The target is a pectate lyase domain-containing protein from leotiomyceta.

Target sequence: MICNGRQHADDYRERLRWDSICLLENGGDGLLDLRKDTTFFTVSNNIFRNHDKAFGIGWTENVVARGTIHHNWFDRTNQRNSSADNLAQCHLYNNYVLEVTSYGHYARGSTNARVENVYFESCRNPLTKDSGAILNASGNIYQAYTGTVAANSGTAFQPRDYYSYTLTATADVPSYVKANAGPRASVCPS

Starting binder sequence: MEIIIDMSKGLIRFKSKNKSKDELLKFALKIVKQLKKNEKSGYDIFIKYEKKDGYNILSLHLIKEQ

This is the structural model for those sequences.
Amino acid sequence: MICNGRQHADDYRERLRWDSICLLENGGDGLLDLRKDTTFFTVSNNIFRNHDKAFGIGWTENVVARGTIHHNWFDRTNQRNSSADNLAQCHLYNNYVLEVTSYGHYARGSTNARVENVYFESCRNPLTKDSGAILNASGNIYQAYTGTVAANSGTAFQPRDYYSYTLTATADVPSYVKANAGPRASVCPS
Amino acid sequence: MEIIIDMSKGLIRFKSKNKSKDELLKFALKIVKQLKKNEKSGYDIFIKYEKKDGYNILSLHLIKEQ
């Protein structure tokens, strides 16, 4: 099939073969770390699995990054589901956070976080924050949790002032995420 | 710099007005290295670079090895 007949003149393809890719599990320090240079990010429909530290963001004193984290499966990732340090806008929605032994989402430093319709199941400390962080959580389910669910503090940014998005009903998140998150490859018809 | 990571689409994308193709590739290879440590099955990685609307865009498409 001829999918490439409409390529731009400065498009090109490069193919690398790797024996190990597609699940974010069993990594080094953290499965995914986004540092300093990040201005905007969207991390969605991924599986973070069976590791101590899943997804860390920031490591900066600058409160400038903006990110959206949604419809991910954090499956037996002990901490950093996610850990967001000094994000100007941090939007988590419709993640499935399963069997966490240290903490779920952590809004660190001066992070401005809105956390909506997340399903936490069998998590220790599903939702935590530093004292200086803004956190507005709504529509979450905390099934069989232990430890801390942080109280709302301050007034978080309103994501719909910036972009459109569709919430999955929280009760449906485990089945939705199990069906839709994780590695799947698009085949480029050549 | 804007980053999209959506593995259900096999997609990792970097978009920037200021970073060159080589700089974007350097970031992409760091992400691929992290993913490589964590994956048990084989994928081909298809890399596409384009300039559009003043942005340099590097996309990695992960394709399941058949």
């Amino acid at each position: 099939m001829i999918c490439n007949g409409r390529q731009h003149a400065d498009d090109y393809r490069e193919r690398l073969r790797w024996d190990s890719i597609c699940l974010l599990e069993n990594g080094g320090d953290g499965l995914l770390d986004l540092r300093k240079d990040t201005t905007f990010f969207t991390v969605s429909n991924n599986i973070f699995r069976n590791h101590d530290k899943a997804f860390g963001i920031g490591w900066t004193e600058n409160v400038v990054a903006r990110g959206t984290i949604h419809h991910n499966w954090f499956d037996r990732t002990n901490q950093r589901n996610s850990s967001a340090d000094n994000l100007a806008q941090c939007h988590l929605y419709n993640n499935y956070v399963l069997e966490v032994t240290s903490y779920g989402h952590y809004a660190r430093g001066s992070t401005n976080a809105r956390v909506e319709n997340v399903y936490f199941e069998s998590c220790r400390n599903p939702l935590t924050k530093d004292s200086g962080a803004i956190l507005n959580a709504s529509g979450n389910i905390y099934q069989a949790y232990t430890g801390t669910v942080a109280a709302n503090s301050g007034t978080a940014f309103q994501p719909r002032d910036y972009y459109s998005y569709t919430l999955t009903a929280t009760a449906d998140v485990p089945s939705y995420v199990k069906a839709n998150a994780g590695p799947r490859a698009s085949v480029c018809p050549s | 710099m804007e980053i999209i990571i959506d593995m259900s689409k096999g997609l990792i994308r970097f978009k920037s007005k200021n970073k060159s193709k080589d700089e974007l590739l350097k970031f992409a290879l760091k992400i691929v290295k992290q993913l490589k440590k964590n994956e048990k099955s084989g994928y081909d990685i298809f890399i596409k670079y384009e300039k559009k609307d003043g942005y340099n865009i590097l996309s990695l498409h992960l394709i399941k090895e058949q």

Everything said here about structures and binding comes from computational prediction, not measurement.

## Trial 1

Problem: What happens when the binder changes F to M at position 27, K to R at 37 and G to K at 42?

Solution: Predicted affinity is higher, and this design becomes the incumbent. None of these helix and loop residues holds a steady target contact before or after. The binder shifts and its M1 loses a backbone hydrogen bond to target T39, so the contacts leave the gain unexplained.

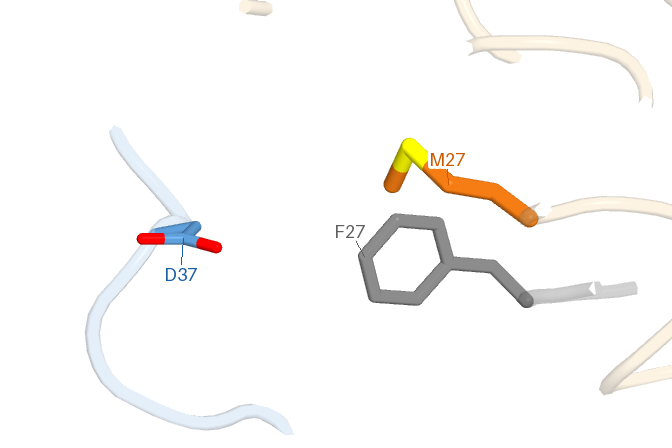
F to M at position 27 near target D37, with the old side chain gray, the new one orange and target residues blue. Here and below, any dashes link polar atoms that lie close in one sampled model; a bond that most other predictions lack is treated as absent in the text.

## Trial 2

Problem: How does the incumbent respond to I to Y at position 3 and L to H at 25?

Solution: Computed binding drops sharply, and both mutations are discarded. Binder I3, in the first strand, had backbone hydrogen bonds to target F40 and T42, while L25 had no steady partner. The variant cannot be placed reliably. A bulky tyrosine may disturb the strand pairing, though the histidine could also be responsible.

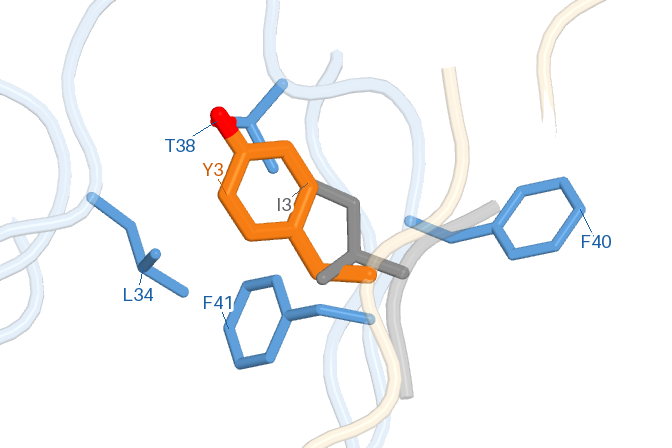
I to Y at position 3, with target L34, T38, F40 and F41.

## Trial 3

Problem: What follows from S to L at position 8 and D to Q at 44?

Solution: The variant is predicted to bind far more weakly, so the incumbent stays. Binder S8, in a loop, bonded through its backbone to target N45 and touched R184; D44 had no lasting contact. No dependable binding arrangement emerges. Leucine may be too large or greasy for those polar neighbours.

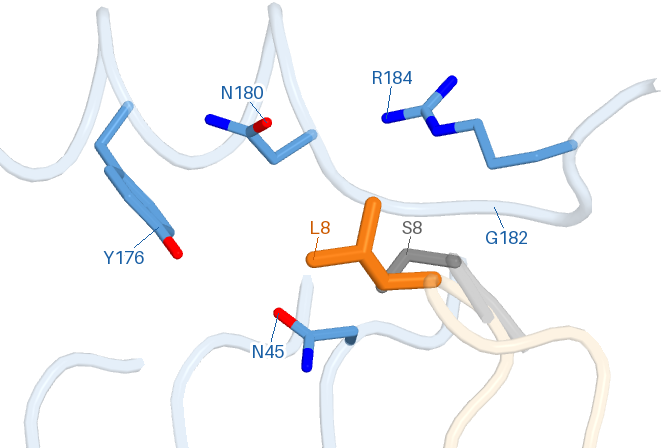
S to L at position 8, with target N45, N180 and R184.

## Trial 4

Problem: What is the effect of D to N at position 6, K to P at 40 and I to M at 47?

Solution: Predicted binding is greatly reduced, and none is kept. Binder D6 had hydrogen-bonded to target S44 and N45, K40 grazed target W18, and binder I47 had no steady contact. The new position on the target is uncertain. Removing the aspartate's charge or stiffening the loop with proline could each contribute.

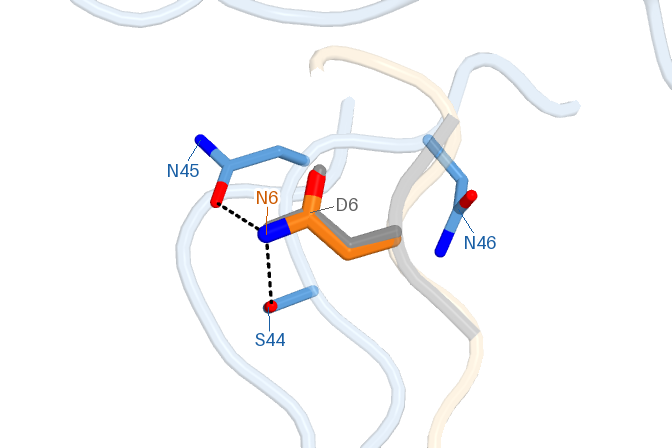
D to N at position 6, with target S44, N45 and N46.

## Trial 5

Problem: What do N to S at position 38 and Y to F at 43 do?

Solution: The modelled interface improves, and both enter the incumbent. Binder N38, in the helix, only brushed target D19 and S20; with the binder repositioned, S38 rests against target L31 and R49. In the third strand, Y43 hardly reached target P183, whereas F43 lies against P183 and W18 and pairs with the W18 backbone. Losing the hydroxyl plausibly suits these nonpolar rings, although the serine may share the credit.

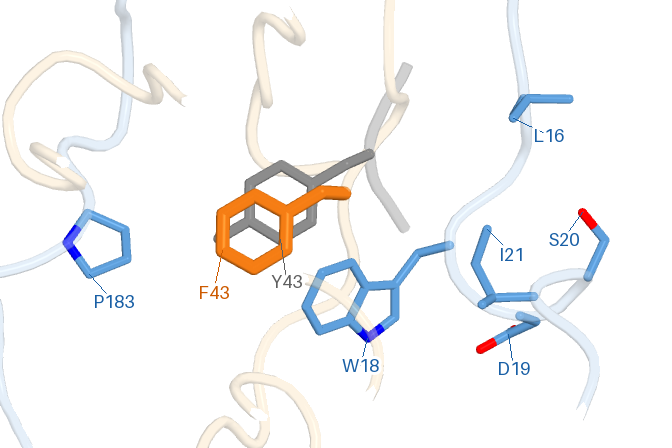
Y to F at position 43, with target L16, W18 and P183.

## Trial 6

Problem: How do E to Q at position 2 and S to R at 8 affect binding?

Solution: Predicted affinity is lower, and the pair is dropped. Binder Q2 meets target F40 as E2 did. Binder R8 keeps the contacts with target N45, reaches R184 and hydrogen-bonds to N180. However, binder M7 leaves target P183, and binder K48 and H61 leave target Y12. Placing one arginine beside another may also cost more than the new bond earns.

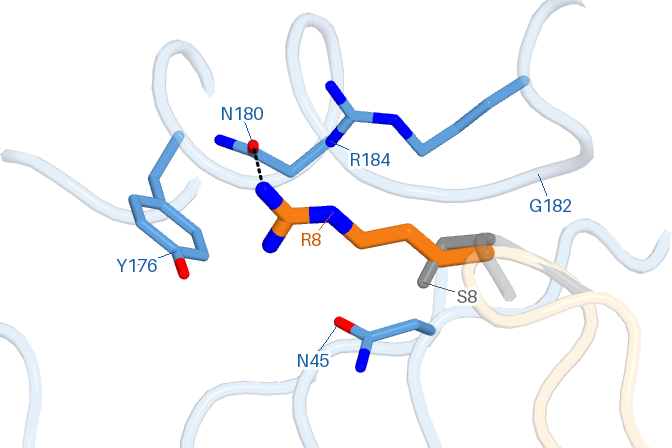
S to R at position 8, with target N45, N180 and R184.

## Trial 7

Problem: What comes of L to R at position 29 and H to S at 61?

Solution: The modelled interface deteriorates severely, leaving the incumbent in place. Binder L29, in the helix, touched target L16, a nonpolar contact that arginine does not replace. In the fourth strand, S61 keeps target P189 but loses the Y12 contact that histidine made. The binder also moves, bringing its K42 near target R17, where the positive charges may repel.

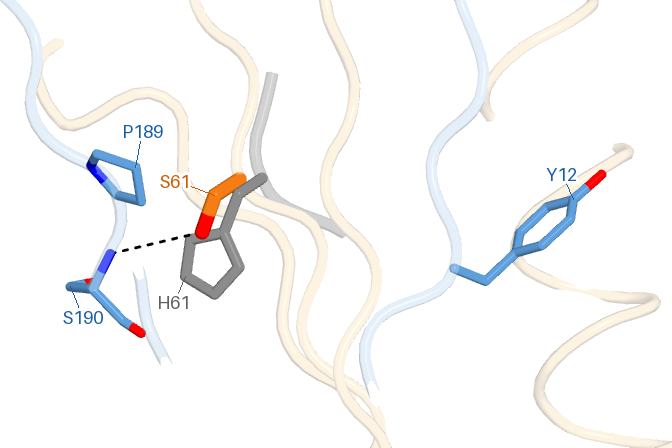
H to S at position 61, with target Y12, P189 and S190.

## Trial 8

Problem: What happens with L to K at position 25 and M to D at 27?

Solution: Computed binding goes up, and both mutations carry forward. Neither helix position had a steady target contact. Now binder K25 forms a salt bridge with target E14, while binder D27 lies near the similarly negative target D37. The salt bridge is the likelier benefit, but neither mutation is tested alone.

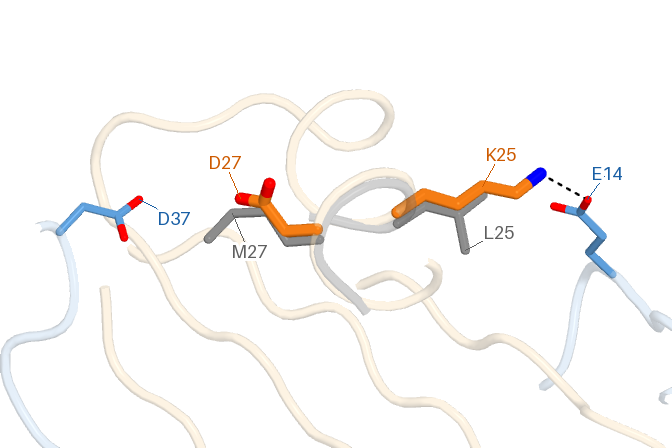
L to K at position 25 and M to D at 27, with target E14 and D37.

## Trial 9

Problem: How does the binder fare with E to T at position 2 and E to W at 39?

Solution: Predicted affinity is much lower, and neither is retained. Binder T2 preserves the contact with target F40. In the loop after the helix, E39 leaned on target W18, but W39 finds no stable partner, perhaps because its large ring fits poorly. Binder K19 also loses its salt bridge to target D37.

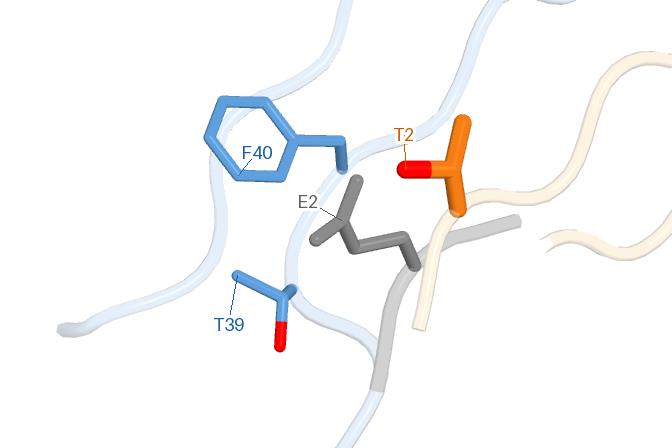
E to T at position 2, with target T39 and F40.

## Trial 10

Problem: What results from M to T at position 7 and S to I at 41?

Solution: Computed binding goes down steeply, so the incumbent stands. Binder T7 still reaches target P183 and trades methionine's packing against N46 for an added hydrogen bond. Binder S41 had a backbone hydrogen bond with target W18, which I41 scarcely touches. Both new side chains branch near the backbone and may constrain their loops.

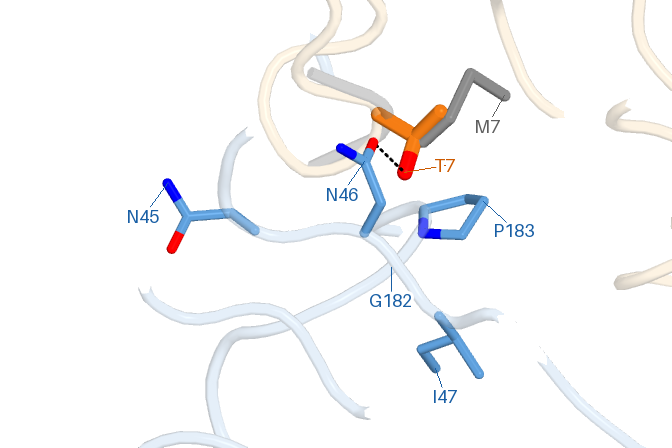
M to T at position 7, with target N46, G182 and P183.

## Trial 11

Problem: What changes with K to R at position 33 and E to Y at 39?

Solution: This design is predicted to bind more tightly and becomes the incumbent. Binder R33 keeps lysine's contact with target I21 and exchanges L24 for the acidic E25. Binder Y39 gives up target W18, hydrogen-bonds to N46 and the I47 backbone, and nestles against I47, G182 and P183. A ring tipped with a hydroxyl seems to suit this partly polar site, where tryptophan found no hold, though the arginine may help too.

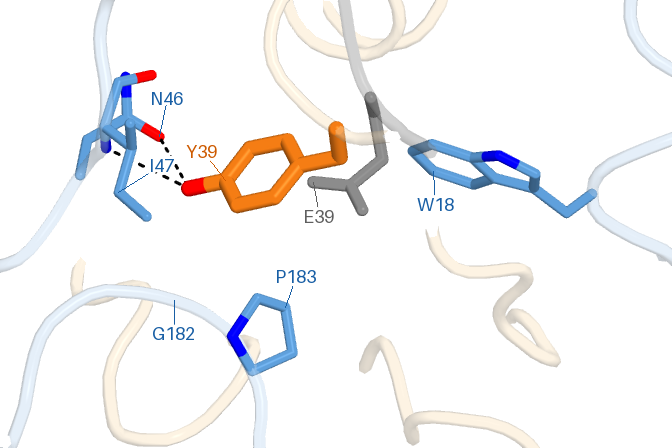
E to Y at position 39, with target N46, I47 and P183.

## Trial 12

Problem: What follows from D to S at position 6 and K to R at 64?

Solution: Predicted binding is heavily reduced, and both are set aside. Binder S6 hydrogen-bonds to the target S44 backbone in place of aspartate's bond to N45. Binder K64 paired with the target R184 backbone and lay against R184 and A185, whereas R64 only skims that loop. Keeping the positive charge does not preserve the grip here.

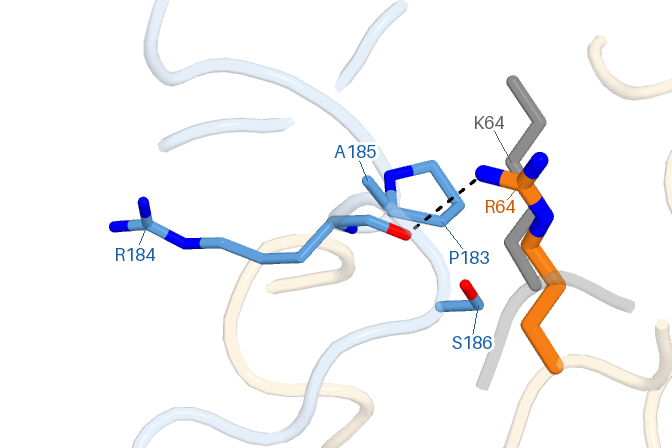
K to R at position 64, with target R184 and A185.

## Trial 13

Problem: What do F to Y at position 46 and Y to F at 49 do?

Solution: Predicted binding is essentially unchanged, and the incumbent remains. In the third strand, binder Y46 keeps target R15 and adds target M1 and Y12. Binder F49 loses tyrosine's packing and backbone pairing with target Y12, but binder K48 and H61 now engage that residue, possibly compensating.

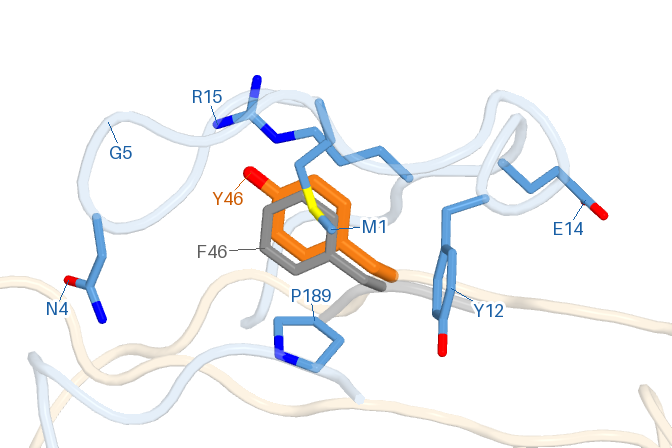
F to Y at position 46, with target M1, Y12 and R15.

## Trial 14

Problem: How do I to V at position 3 and K to F at 36 affect binding?

Solution: The modelled interface deteriorates, and neither is adopted. Binder V3 keeps the strand pairing and additionally touches target L34. Binder F36 stays against target W18 but loses lysine's hydrogen bond to its backbone and the contact with I21. Phenylalanine's side chain cannot donate such a bond, making it the likelier cause.

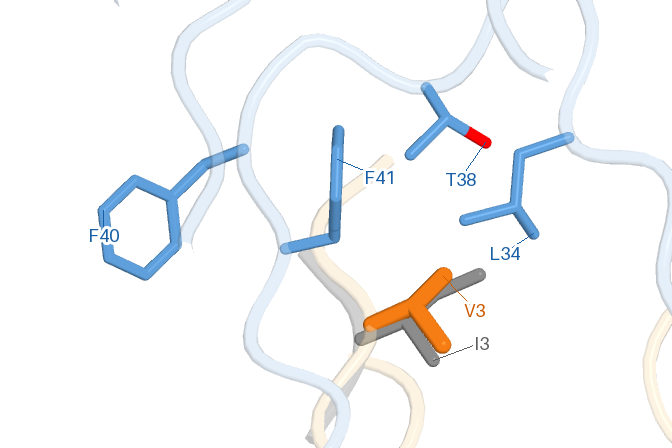
I to V at position 3, with target L34, T38 and F40.

## Trial 15

Problem: What is the effect of I to L at position 5 and S to W at 8?

Solution: The variant is predicted to bind much more weakly and is discarded. Binder L5 retains target L32, V43 and the main strand pairing, gaining N46 but losing a hydrogen bond to S44. Binder W8 extends beyond target N45 to N180 and R184, while binder K64 loses its backbone pairing with R184. The bulky ring may be crowding that neighbour out.

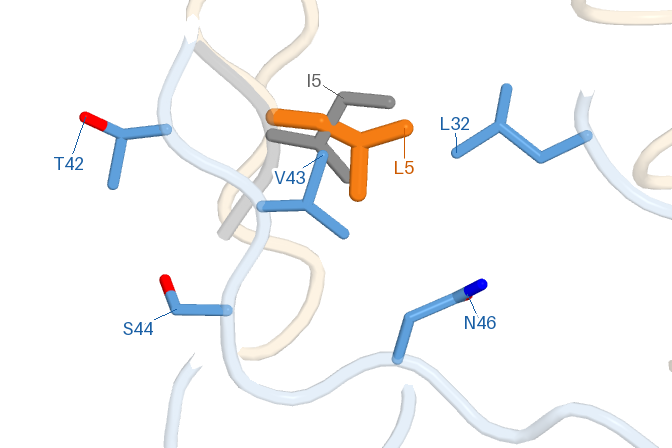
I to L at position 5, with target L32, V43 and N46.

## Trial 16

Problem: What happens with R to M at position 33, Y to I at 49 and E to M at 50?

Solution: Predicted affinity is far lower, so the incumbent holds. Binder M33 keeps target I21 but swaps E25 for L24 and N26. Binder I49 loses target Y12, and M50 loses glutamate's faint contact with D11. The binder shifts, and its M7 no longer pairs with target S44. Losing the positive charge beside E25 may matter, but the causes cannot be separated.

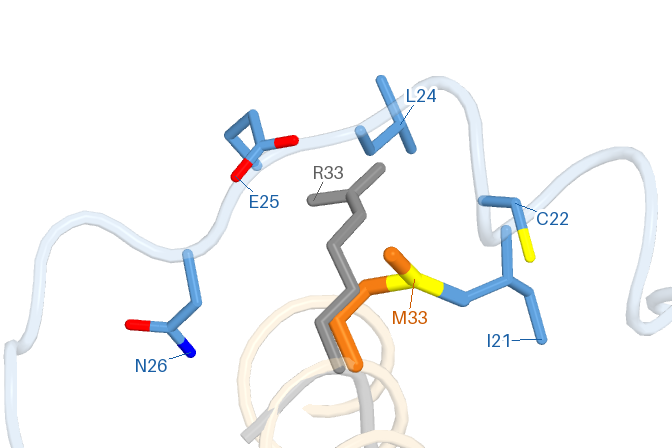
R to M at position 33, with target I21, L24 and E25.

## Trial 17

Problem: What comes of I to M at position 5 and Y to N at 49?

Solution: Computed binding stays about level, and the incumbent is kept. Binder M5 preserves isoleucine's backbone bonds and its contacts with target L32 and V43, adding N46. Binder N49 loses target Y12 and merely grazes D11, while binder I47 gains backbone pairing with target R13. Tyrosine at 49 again appears replaceable.

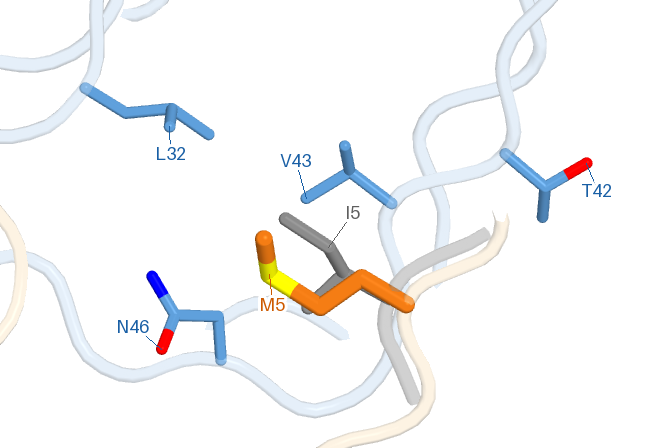
I to M at position 5, with target L32, V43 and N46.

## What the target wants

The best design comes from trial 11. Its modelled interface is confident, and it is predicted to bind far more tightly than the start.

Final binder sequence: MEIIIDMSKGLIRFKSKNKSKDELKKDALKIVRQLKRSYKSKFDIFIKYEKKDGYNILSLHLIKEQ

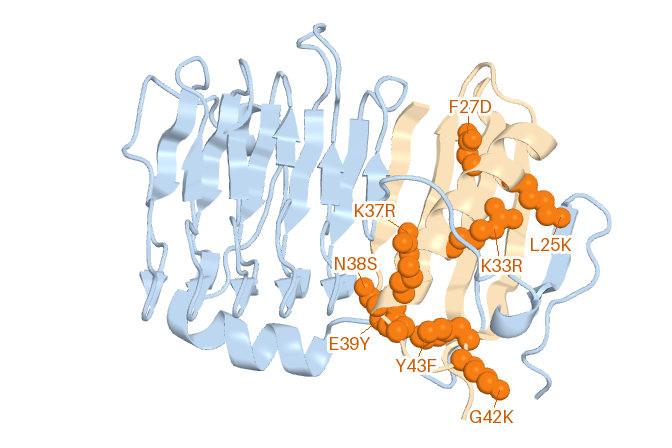
The final complex, with the target pale blue, the binder pale orange and side chains that differ from the start as orange spheres.

The predictions favor extensive backbone pairing: binder positions 1, 3, 5 and 7 along target D37 to S44, positions 43, 45, 47 and 49 along target W18 to Y12, and K64 with target R184.

Among binder side chains, they favor isoleucine or methionine at 5 against target L32 and V43, methionine at 7 and phenylalanine at 43 against target P183, and tyrosine at 39 beside target N46 and I47. Favored polar residues are D6 for target N45, K25 for target E14, R33 near target E25 and K36 for the target W18 backbone, with small serines at 8, 38 and 41. Positions 46 and 49 appear more tolerant.

The predictions disfavor larger residues at 8, replacing D6, tyrosine at 3, arginine at 29 or 64, phenylalanine at 36, tryptophan at 39, and proline or branched residues at 40 and 41, respectively. Every trial combines mutations, so each of these preferences remains an inference.